# Reshaping an antibody against a Methylobacterium DUF6894 protein

Our starting design is an antibody Fv that sits against its target, a DUF6894 domain-containing protein from an unclassified Methylobacterium, through the heavy chain (HC) rather than the light chain (LC). Every structure and outcome here is a computed prediction, unverified by measurement.

The target: MRFHFDLTDGRTTMSDVKGAEAADLGQAIDQAELVIEELRGAGELLDVDGPWDLLIRDAEGRVLHRMPVVRTD

The starting design: VH: EVQLVESGGGVVQPGRSLRLSCAASGFRLIFMSMHWVRQAPGKGPEWVAVIKFVKNKIHSADSVKGRFTISRDNSFNTLYLQMNSLGPEDTAVYYCARQETVEIGDRRVRRLVFWGQGTLVTVSS VL: QSVLTQPPSVSGAPGQRVTISCTGSSSNTGGLDYLHWYQQLPGRAPKLLIFDTNKRPSGVPDRFSGSKSGTSASLAITGLQTEDEAYYYCQSLGYNGISYVFGGGTKVTVL

Computed backbone of the complex, before any changes:
Amino acid sequence: MRFHFDLTDGRTTMSDVKGAEAADLGQAIDQAELVIEELRGAGELLDVDGPWDLLIRDAEGRVLHRMPVVRTD
Amino acid sequence: EVQLVESGGGVVQPGRSLRLSCAASGFRLIFMSMHWVRQAPGKGPEWVAVIKFVKNKIHSADSVKGRFTISRDNSFNTLYLQMNSLGPEDTAVYYCARQETVEIGDRRVRRLVFWGQGTLVTVSS
Amino acid sequence: QSVLTQPPSVSGAPGQRVTISCTGSSSNTGGLDYLHWYQQLPGRAPKLLIFDTNKRPSGVPDRFSGSKSGTSASLAITGLQTEDEAYYYCQSLGYNGISYVFGGGTKVTVL
Repeated sequence: MRFHFDLTDGRTTMSDVKGAEAADLGQAIDQAELVIEELRGAGELLDVDGPWDLLIRDAEGRVLHRMPVVRTD
Repeated sequence: EVQLVESGGGVVQPGRSLRLSCAASGFRLIFMSMHWVRQAPGKGPEWVAVIKFVKNKIHSADSVKGRFTISRDNSFNTLYLQMNSLGPEDTAVYYCARQETVEIGDRRVRRLVFWGQGTLVTVSS
Repeated sequence: QSVLTQPPSVSGAPGQRVTISCTGSSSNTGGLDYLHWYQQLPGRAPKLLIFDTNKRPSGVPDRFSGSKSGTSASLAITGLQTEDEAYYYCQSLGYNGISYVFGGGTKVTVL
């Protein structure tokens, strides 16, 4: 199945148009965790404020899961 | 396993245009701040442009402003540099690079950590 | 104006210590506050060698070290080896805090 990962703060959304193949939502969540770790390791989240979430969407665009990425102080 | 591969360089006449590509693997390029840096023969590197993670904000060096445009394509995990009105001063090896930022005390220190091997652009008559 | 000045070349015998200076304007303290060093082997891309004056990325040997005093920074290579023959560039943030400024480079020759 194809899943898509979006990063959003509620006003701006950066969409992964290509997406990723995973057997089920559980595998898609595992892949999303690797994306979040790469963002944190690269330090890109150091310069952003407010809550950002990673959304996992199916091929029809339905949001199946939401993961917090940046926590506010 | 982060890899960056530039392509699209070549020999062009002054006044012409060229588009460079940088194919990324091992990470999702749209979520990272990405740079182009060039190096003329026998000279130090010269920063060209950045497209930033947050809101795809773009900045360019004054030497290329209005002529070069940095962009990226989500569907192909690829960074681009559109170069218009090329002159001999644009002859260089062009590198793409991925920024990393670390927090040291209260400071945020930006570094260009991952580089491709470059693509040569030669502007000659 | 943000200008980084390096000597064009330095040389040393294997096992010796060499230093490379990087001098910025005294009126441009931003020029040395986020100072990095890159090594460039012939035909290769620059490689980050030292960041934030004196910090080594993982995998860089401890014979490479950096320091800063006033408007001048220095890269030192101890125990010089033949594979250290390369160009070395200092790099800082530009005056606008966005662009990157590189020095003209120093060729290290191993005798």

Numbering runs sequentially along each chain, and binder residues carry their chain's name.

In CDR-H1, HC F31 rests on target L7, M14, V35 and L39, while HC R28 pairs with target D16 and HC S33 hydrogen-bonds to target E44. From CDR-H2, HC F53 reaches the same hydrophobic patch. CDR-H3 follows the target's largely helical stretch from E38 to L46.

## 1. HC E100→K/R108→L

In CDR-H3, HC E100 touches target A42, while HC R108 lies against target L46 and hydrogen-bonds to its backbone. Does HC E100→K/R108→L tighten or loosen the modelled complex?

It tightens it, and this mutant becomes the baseline, the design we build on. HC K100 still touches target A42, HC L108 covers target L46 and D47, and HC R110 gains a salt bridge to that aspartate. Lysine plausibly suits the acidic surroundings and leucine its hydrophobic neighbour, though we cannot divide the credit here.

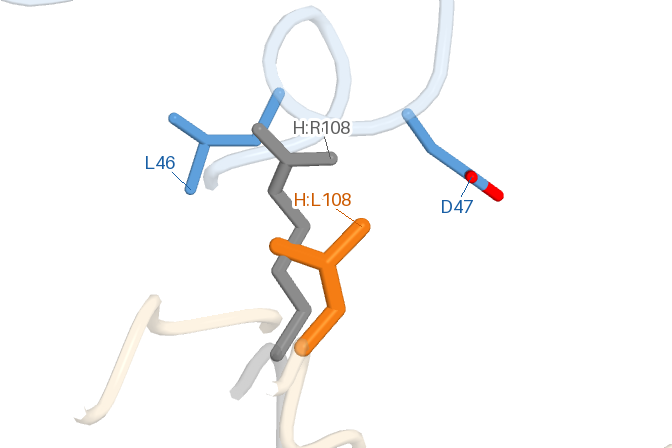
HC R108→L beside target L46 and D47, with the old side chain gray, the new one orange and target residues blue. The close-ups each come from a single predicted structure, whose polar contacts are dashed; some don't hold up in repeat predictions, and the text doesn't count them.

## 2. HC F27→I/F31→D/R98→Y

HC F27 touches target E38, HC R98 forms a salt bridge with it, and HC F31 nestles among target L7, M14, V35 and L54. Is HC F27→I/F31→D/R98→Y a gain, a loss or a wash?

A large predicted loss, with no reliable placement on the target. Putting a carboxylate among hydrophobic residues and removing a salt bridge could each be costly.

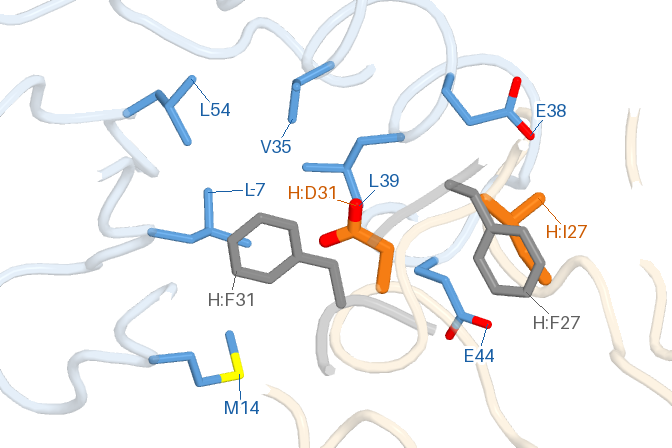
HC F31→D/F27→I laid onto the baseline pose, near target L7, M14, V35 and E38.

## 3. HC T101→I

In CDR-H3, HC T101 touches target G43 and shares a backbone hydrogen bond with target A42. Is HC T101→I worth making?

Probably, yes: a gain in binding is predicted, and we carry it forward. Isoleucine keeps those contacts and adds target E44 and D47, while HC Q99 gains a hydrogen bond to target E44. The larger nonpolar side chain likely fills this space better.

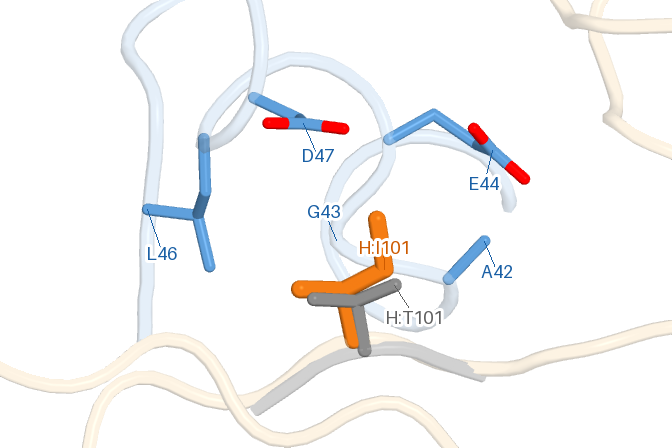
HC T101→I with target A42, G43, E44, L46 and D47.

## 4. HC K55→H/L108→F

HC K55, in CDR-H2, leans on target T12, and HC L108 on target L46 and D47. Does HC K55→H/L108→F weaken binding?

Yes, predicted binding falls sharply. Both new residues keep the old partners, although HC F53 loses target V48. The contacts do little to explain so large a fall, and either change could be responsible.

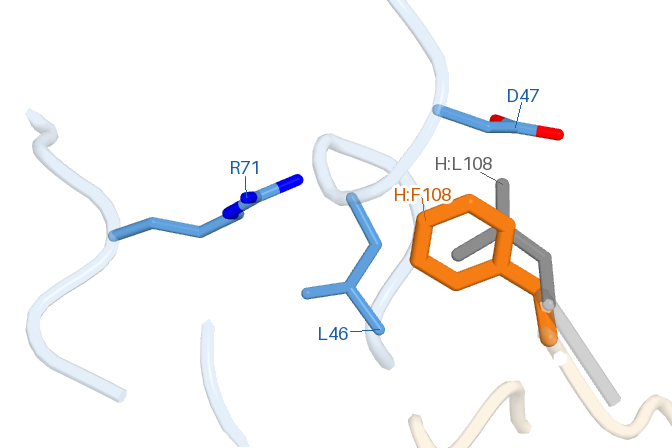
HC L108→F with target L46, D47 and R71.

## 5. HC M32→Y/F53→K/Q99→R

HC M32, in CDR-H1, meets target E38, L39 and A42. HC F53 covers target L7, M14, E44, L45 and V48, and HC Q99, in CDR-H3, hydrogen-bonds to target E44. Does HC M32→Y/F53→K/Q99→R strengthen the hold?

No, modelled binding gets far weaker, and the complex has no dependable arrangement. Lysine in the hydrophobic patch is a reasonable suspect, but three simultaneous changes leave the cause open.

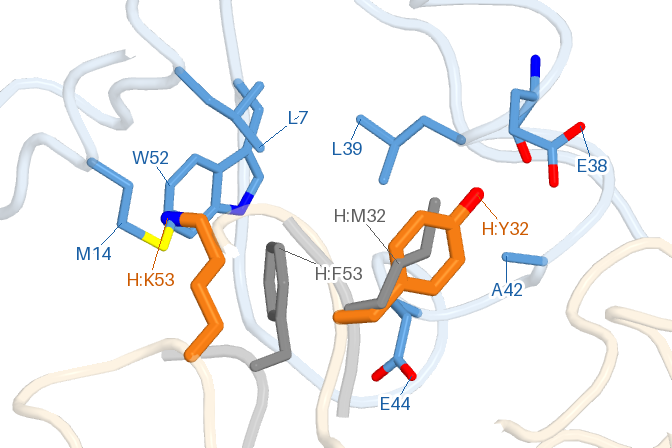
HC F53→K/M32→Y laid onto the baseline pose, near target L7, M14, L39 and E44.

## 6. HC L108→N

Return to HC L108, resting on target L46 and D47. Does HC L108→N leave binding better or worse than the baseline?

Much worse, the model predicts. Asparagine still touches target L46 and even hydrogen-bonds to target D47, while HC F27 loses target E38. The new bond may not repay the cost of stripping water from an amide and giving up leucine's nonpolar surface.

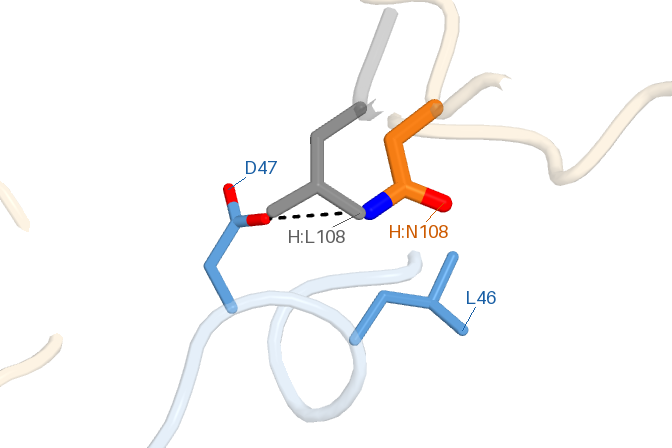
HC L108→N with target L46 and D47.

## 7. HC M32→Y/Q99→R/E103→L

HC M32 lies against target E38, L39 and A42, and HC Q99 bonds to target E44. Farther along CDR-H3, HC E103 forms a salt bridge with target R71. Does HC M32→Y/Q99→R/E103→L tighten or loosen the complex?

The computed complex tightens, giving us a new baseline. HC Y32 hydrogen-bonds to the backbone of target L39 and touches target A42 and E44. HC R99 forms salt bridges with target E44 and D47, while HC L103 only grazes target L46 and D73. The new polar contacts plausibly outweigh the lost bridge, though no single change is isolated.

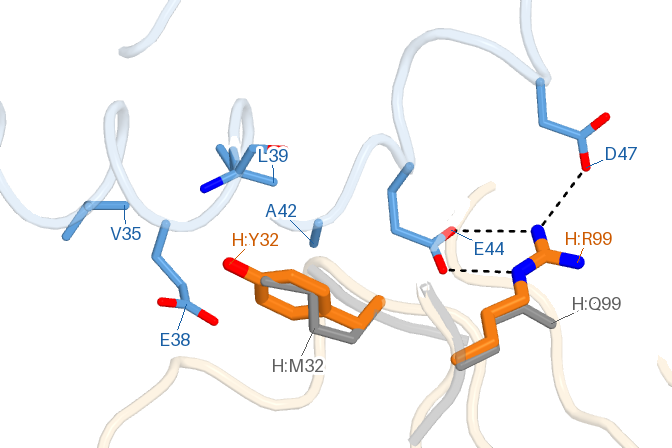
HC M32→Y/Q99→R with target L39, A42, E44 and D47.

## 8. HC F53→K

HC F53 now contacts target L7, M14, E44, L45, V48 and W52. What do you expect from HC F53→K alone: gain, loss or wash?

A heavy predicted loss, and the model cannot place the antibody with confidence. This mostly hydrophobic pocket probably offers little to compensate a buried charge. That also suggests why mutant 5 fared badly, since its other two changes now belong to the baseline.

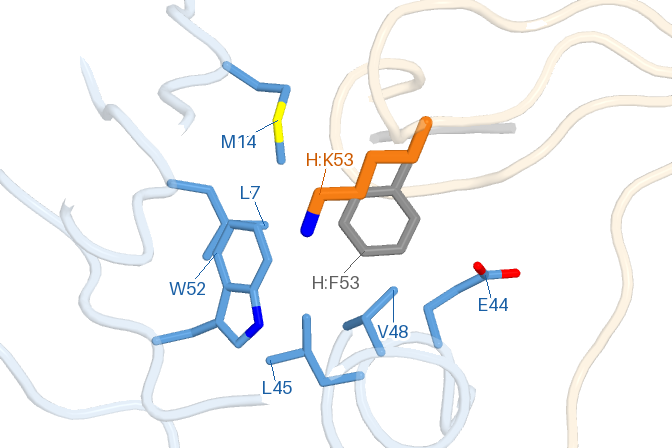
HC F53→K laid onto the baseline pose, among target L7, M14, L45, V48 and W52.

## 9. HC R98→L

At the base of CDR-H3, HC R98 pairs with target E38. Would HC R98→L be worth it?

Probably not; binding is predicted to fall steeply. Leucine finds no lasting contact, the antibody shifts, and HC R28 loses target F5, V35 and its salt bridge to target D16. The arginine at HC 98 appears to help position CDR-H1 as well as its own loop.

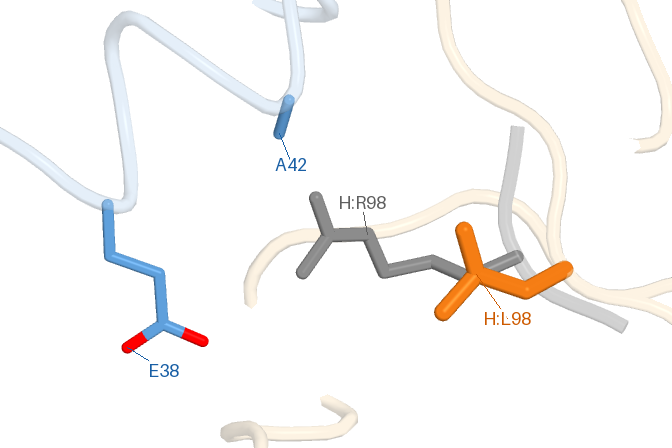
HC R98→L with target E38 and A42.

## 10. HC S33→R/L103→Y

HC S33 hydrogen-bonds to target E44 through both backbone and side chain, and HC L103 brushes target L46 and D73. Does HC S33→R/L103→Y weaken binding?

Yes, greatly in the prediction, which yields no trustworthy pose. Arginine near glutamate sounds attractive, but it may not fit where serine does. The tyrosine could also contribute.

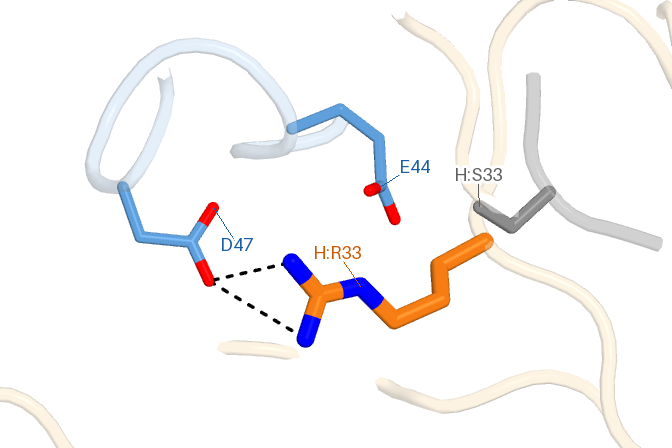
HC S33→R with target E44 and D47.

## 11. HC K100→Y

HC K100 makes only glancing contact with target G41 and A42. Does HC K100→Y strengthen the antibody's grip?

No, the modelled grip is far weaker. Tyrosine settles against target A42, and CDR-H1 contacts rearrange: HC Y32 gains a hydrogen bond to target E38, but HC R28 loses target F5 and V35, and HC F31 loses target M14. Lysine's charge may matter more than its light touch suggests.

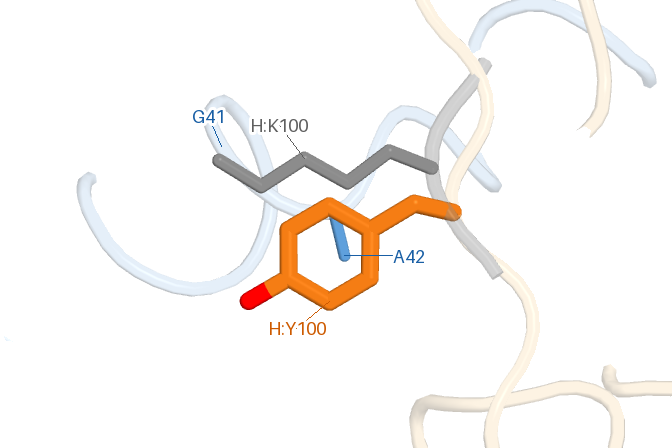
HC K100→Y with target G41 and A42.

## 12. HC K100→E

Take that same lysine beside target G41 and A42, and restore the starting glutamate. Is binding better or worse with HC K100→E?

Far worse, by prediction. Glutamate hardly reaches target A42, and HC R28 trades target F5, D16 and V35 for a backbone hydrogen bond to target E38. With both neutral and negative replacements faring badly, attraction to the acidic target is a likely role for this lysine.

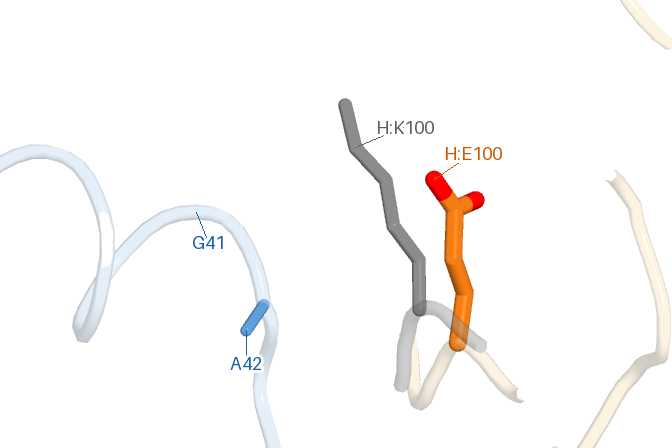
HC K100→E with target G41 and A42.

## 13. HC I101→R

HC I101 holds its backbone bond to target A42 and now lies against target G43, L46 and D47. Does HC I101→R tighten or loosen the complex?

It loosens the modelled complex greatly, leaving no convincing pose. Despite the acids nearby, this site probably prefers a compact, branched side chain, a shape that threonine and isoleucine share.

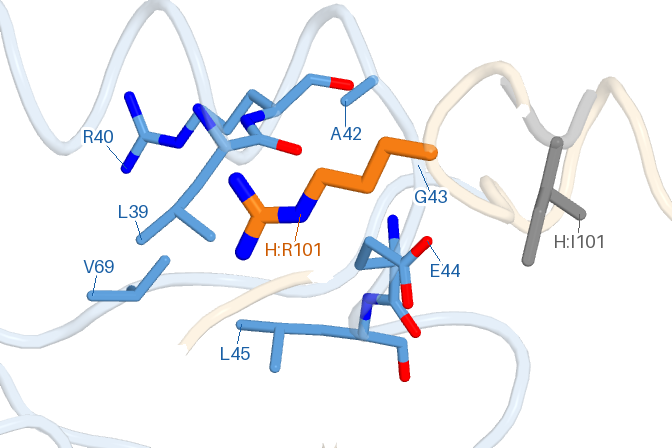
HC I101→R laid onto the baseline pose, near target R40, A42, G43 and E44.

## 14. HC F27→L/F31→S/Y32→L

HC F27 skims target E38, HC F31 sits among target L7, M14, V35 and L54, and HC Y32 bonds to the backbone of target L39. Gain, loss or wash for HC F27→L/F31→S/Y32→L?

A severe predicted loss, with the docking uncertain. Serine likely leaves the hydrophobic patch unfilled, and leucine lacks tyrosine's hydroxyl, but we cannot separate the three effects.

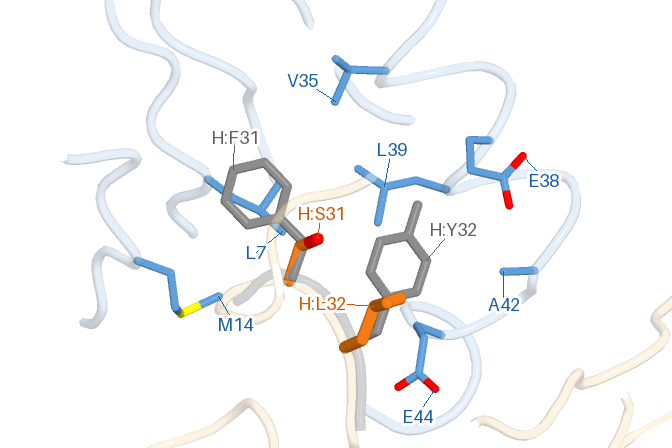
HC F31→S/Y32→L laid onto the baseline pose, near target L7, M14, V35 and L39.

## 15. HC Y32→N/R98→D/R99→Y

HC Y32 rests on target L39, A42 and E44. HC R98 pairs with target E38, and HC R99 with target E44 and D47. Is HC Y32→N/R98→D/R99→Y worth a try?

Probably not; expected binding drops a long way, and no clear pose emerges. Removing both arginines and adding an acid plausibly turns attraction into repulsion, while asparagine offers less surface than tyrosine.

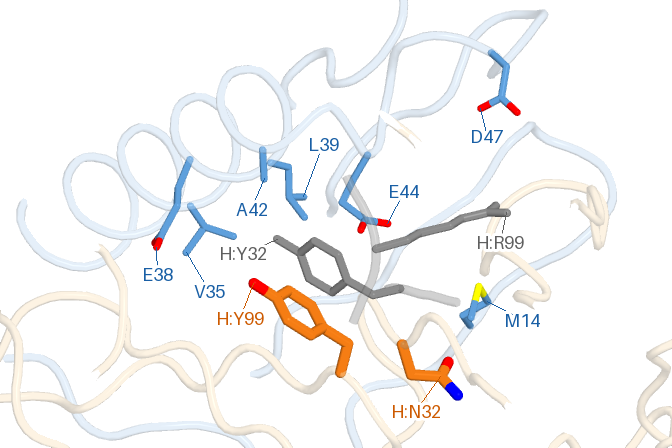
HC Y32→N/R99→Y with target E38, L39, E44 and D47.

## 16. HC S33→Y/R98→E

HC S33 engages target E44, and HC R98 engages target E38. Does HC S33→Y/R98→E weaken binding?

Yes, predicted binding is much weaker, and the antibody's position is unresolved. Glutamate would face a like charge, and tyrosine may crowd the serine's site; either might suffice.

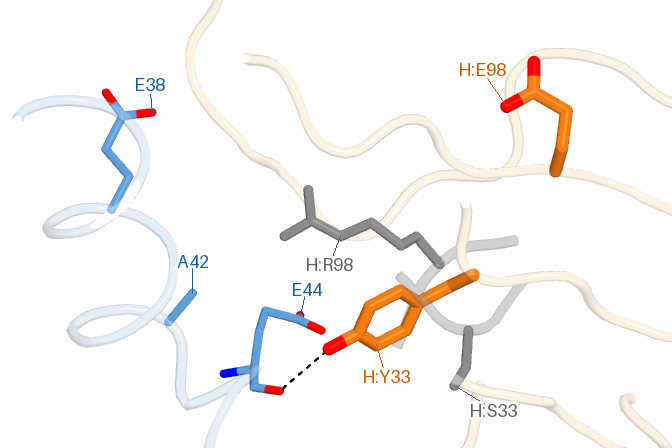
HC S33→Y/R98→E with target E38, A42 and E44.

## 17. HC L103→N

HC L103 lies just within reach of target L46 and D73. Does HC L103→N strengthen the hold?

No, the computed hold is far weaker. Asparagine still brushes target L46, but elsewhere HC Y32 loses its bond to target L39, HC F31 loses target L54, and HC R28 loses target V35. The local contacts do not explain this; perhaps leucine supports the loop's shape.

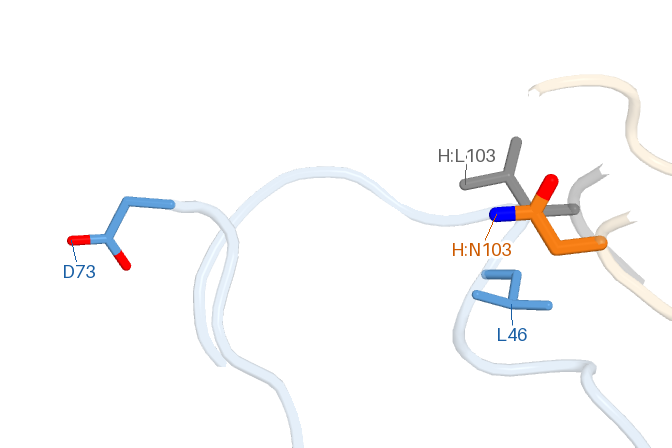
HC L103→N with target L46 and D73.

## What does this target want?

The best design is mutant 7, predicted to bind far better than the start, with moderate confidence in its interface. It carries HC M32→Y/Q99→R/E100→K/T101→I/E103→L/R108→L and an unchanged LC.

Its sequence: VH: EVQLVESGGGVVQPGRSLRLSCAASGFRLIFYSMHWVRQAPGKGPEWVAVIKFVKNKIHSADSVKGRFTISRDNSFNTLYLQMNSLGPEDTAVYYCARRKIVLIGDRLVRRLVFWGQGTLVTVSS VL: QSVLTQPPSVSGAPGQRVTISCTGSSSNTGGLDYLHWYQQLPGRAPKLLIFDTNKRPSGVPDRFSGSKSGTSASLAITGLQTEDEAYYYCQSLGYNGISYVFGGGTKVTVL

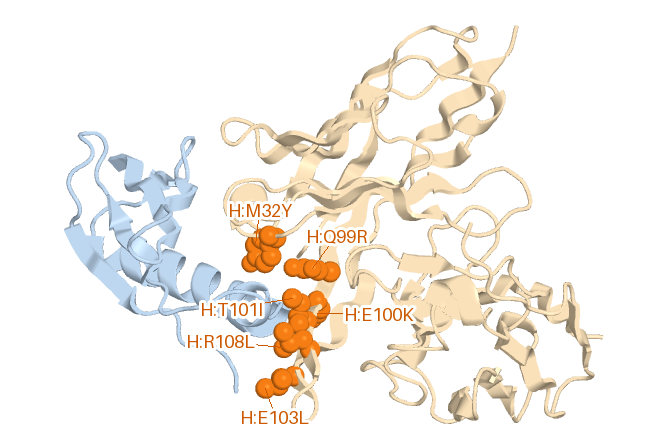
The whole final complex, with the target pale blue, the binder pale orange and side chains that differ from the start as orange spheres.

The predictions favor aromatic rings at HC 31 and 53, covering the hydrophobic patch around target L7 and M14. Beside it they favor positive charge: HC R98 against target E38, HC R99 against target E44 and D47, and HC K100 nearby. HC R28 and R110 add salt bridges to target D16 and D47, respectively, though neither is varied.

Along the target's helical stretch, they favor tyrosine at HC 32 and a small hydrogen-bonding residue at HC 33, both judged only from combined changes. Single changes support isoleucine at HC 101 and leucine at HC 103 and 108, near target L46.

The predictions argue against charge in the hydrophobic patch, loss of the positive residues at HC 98 and 100, arginine at HC 101, and asparagine in place of either leucine, even where it adds a hydrogen bond.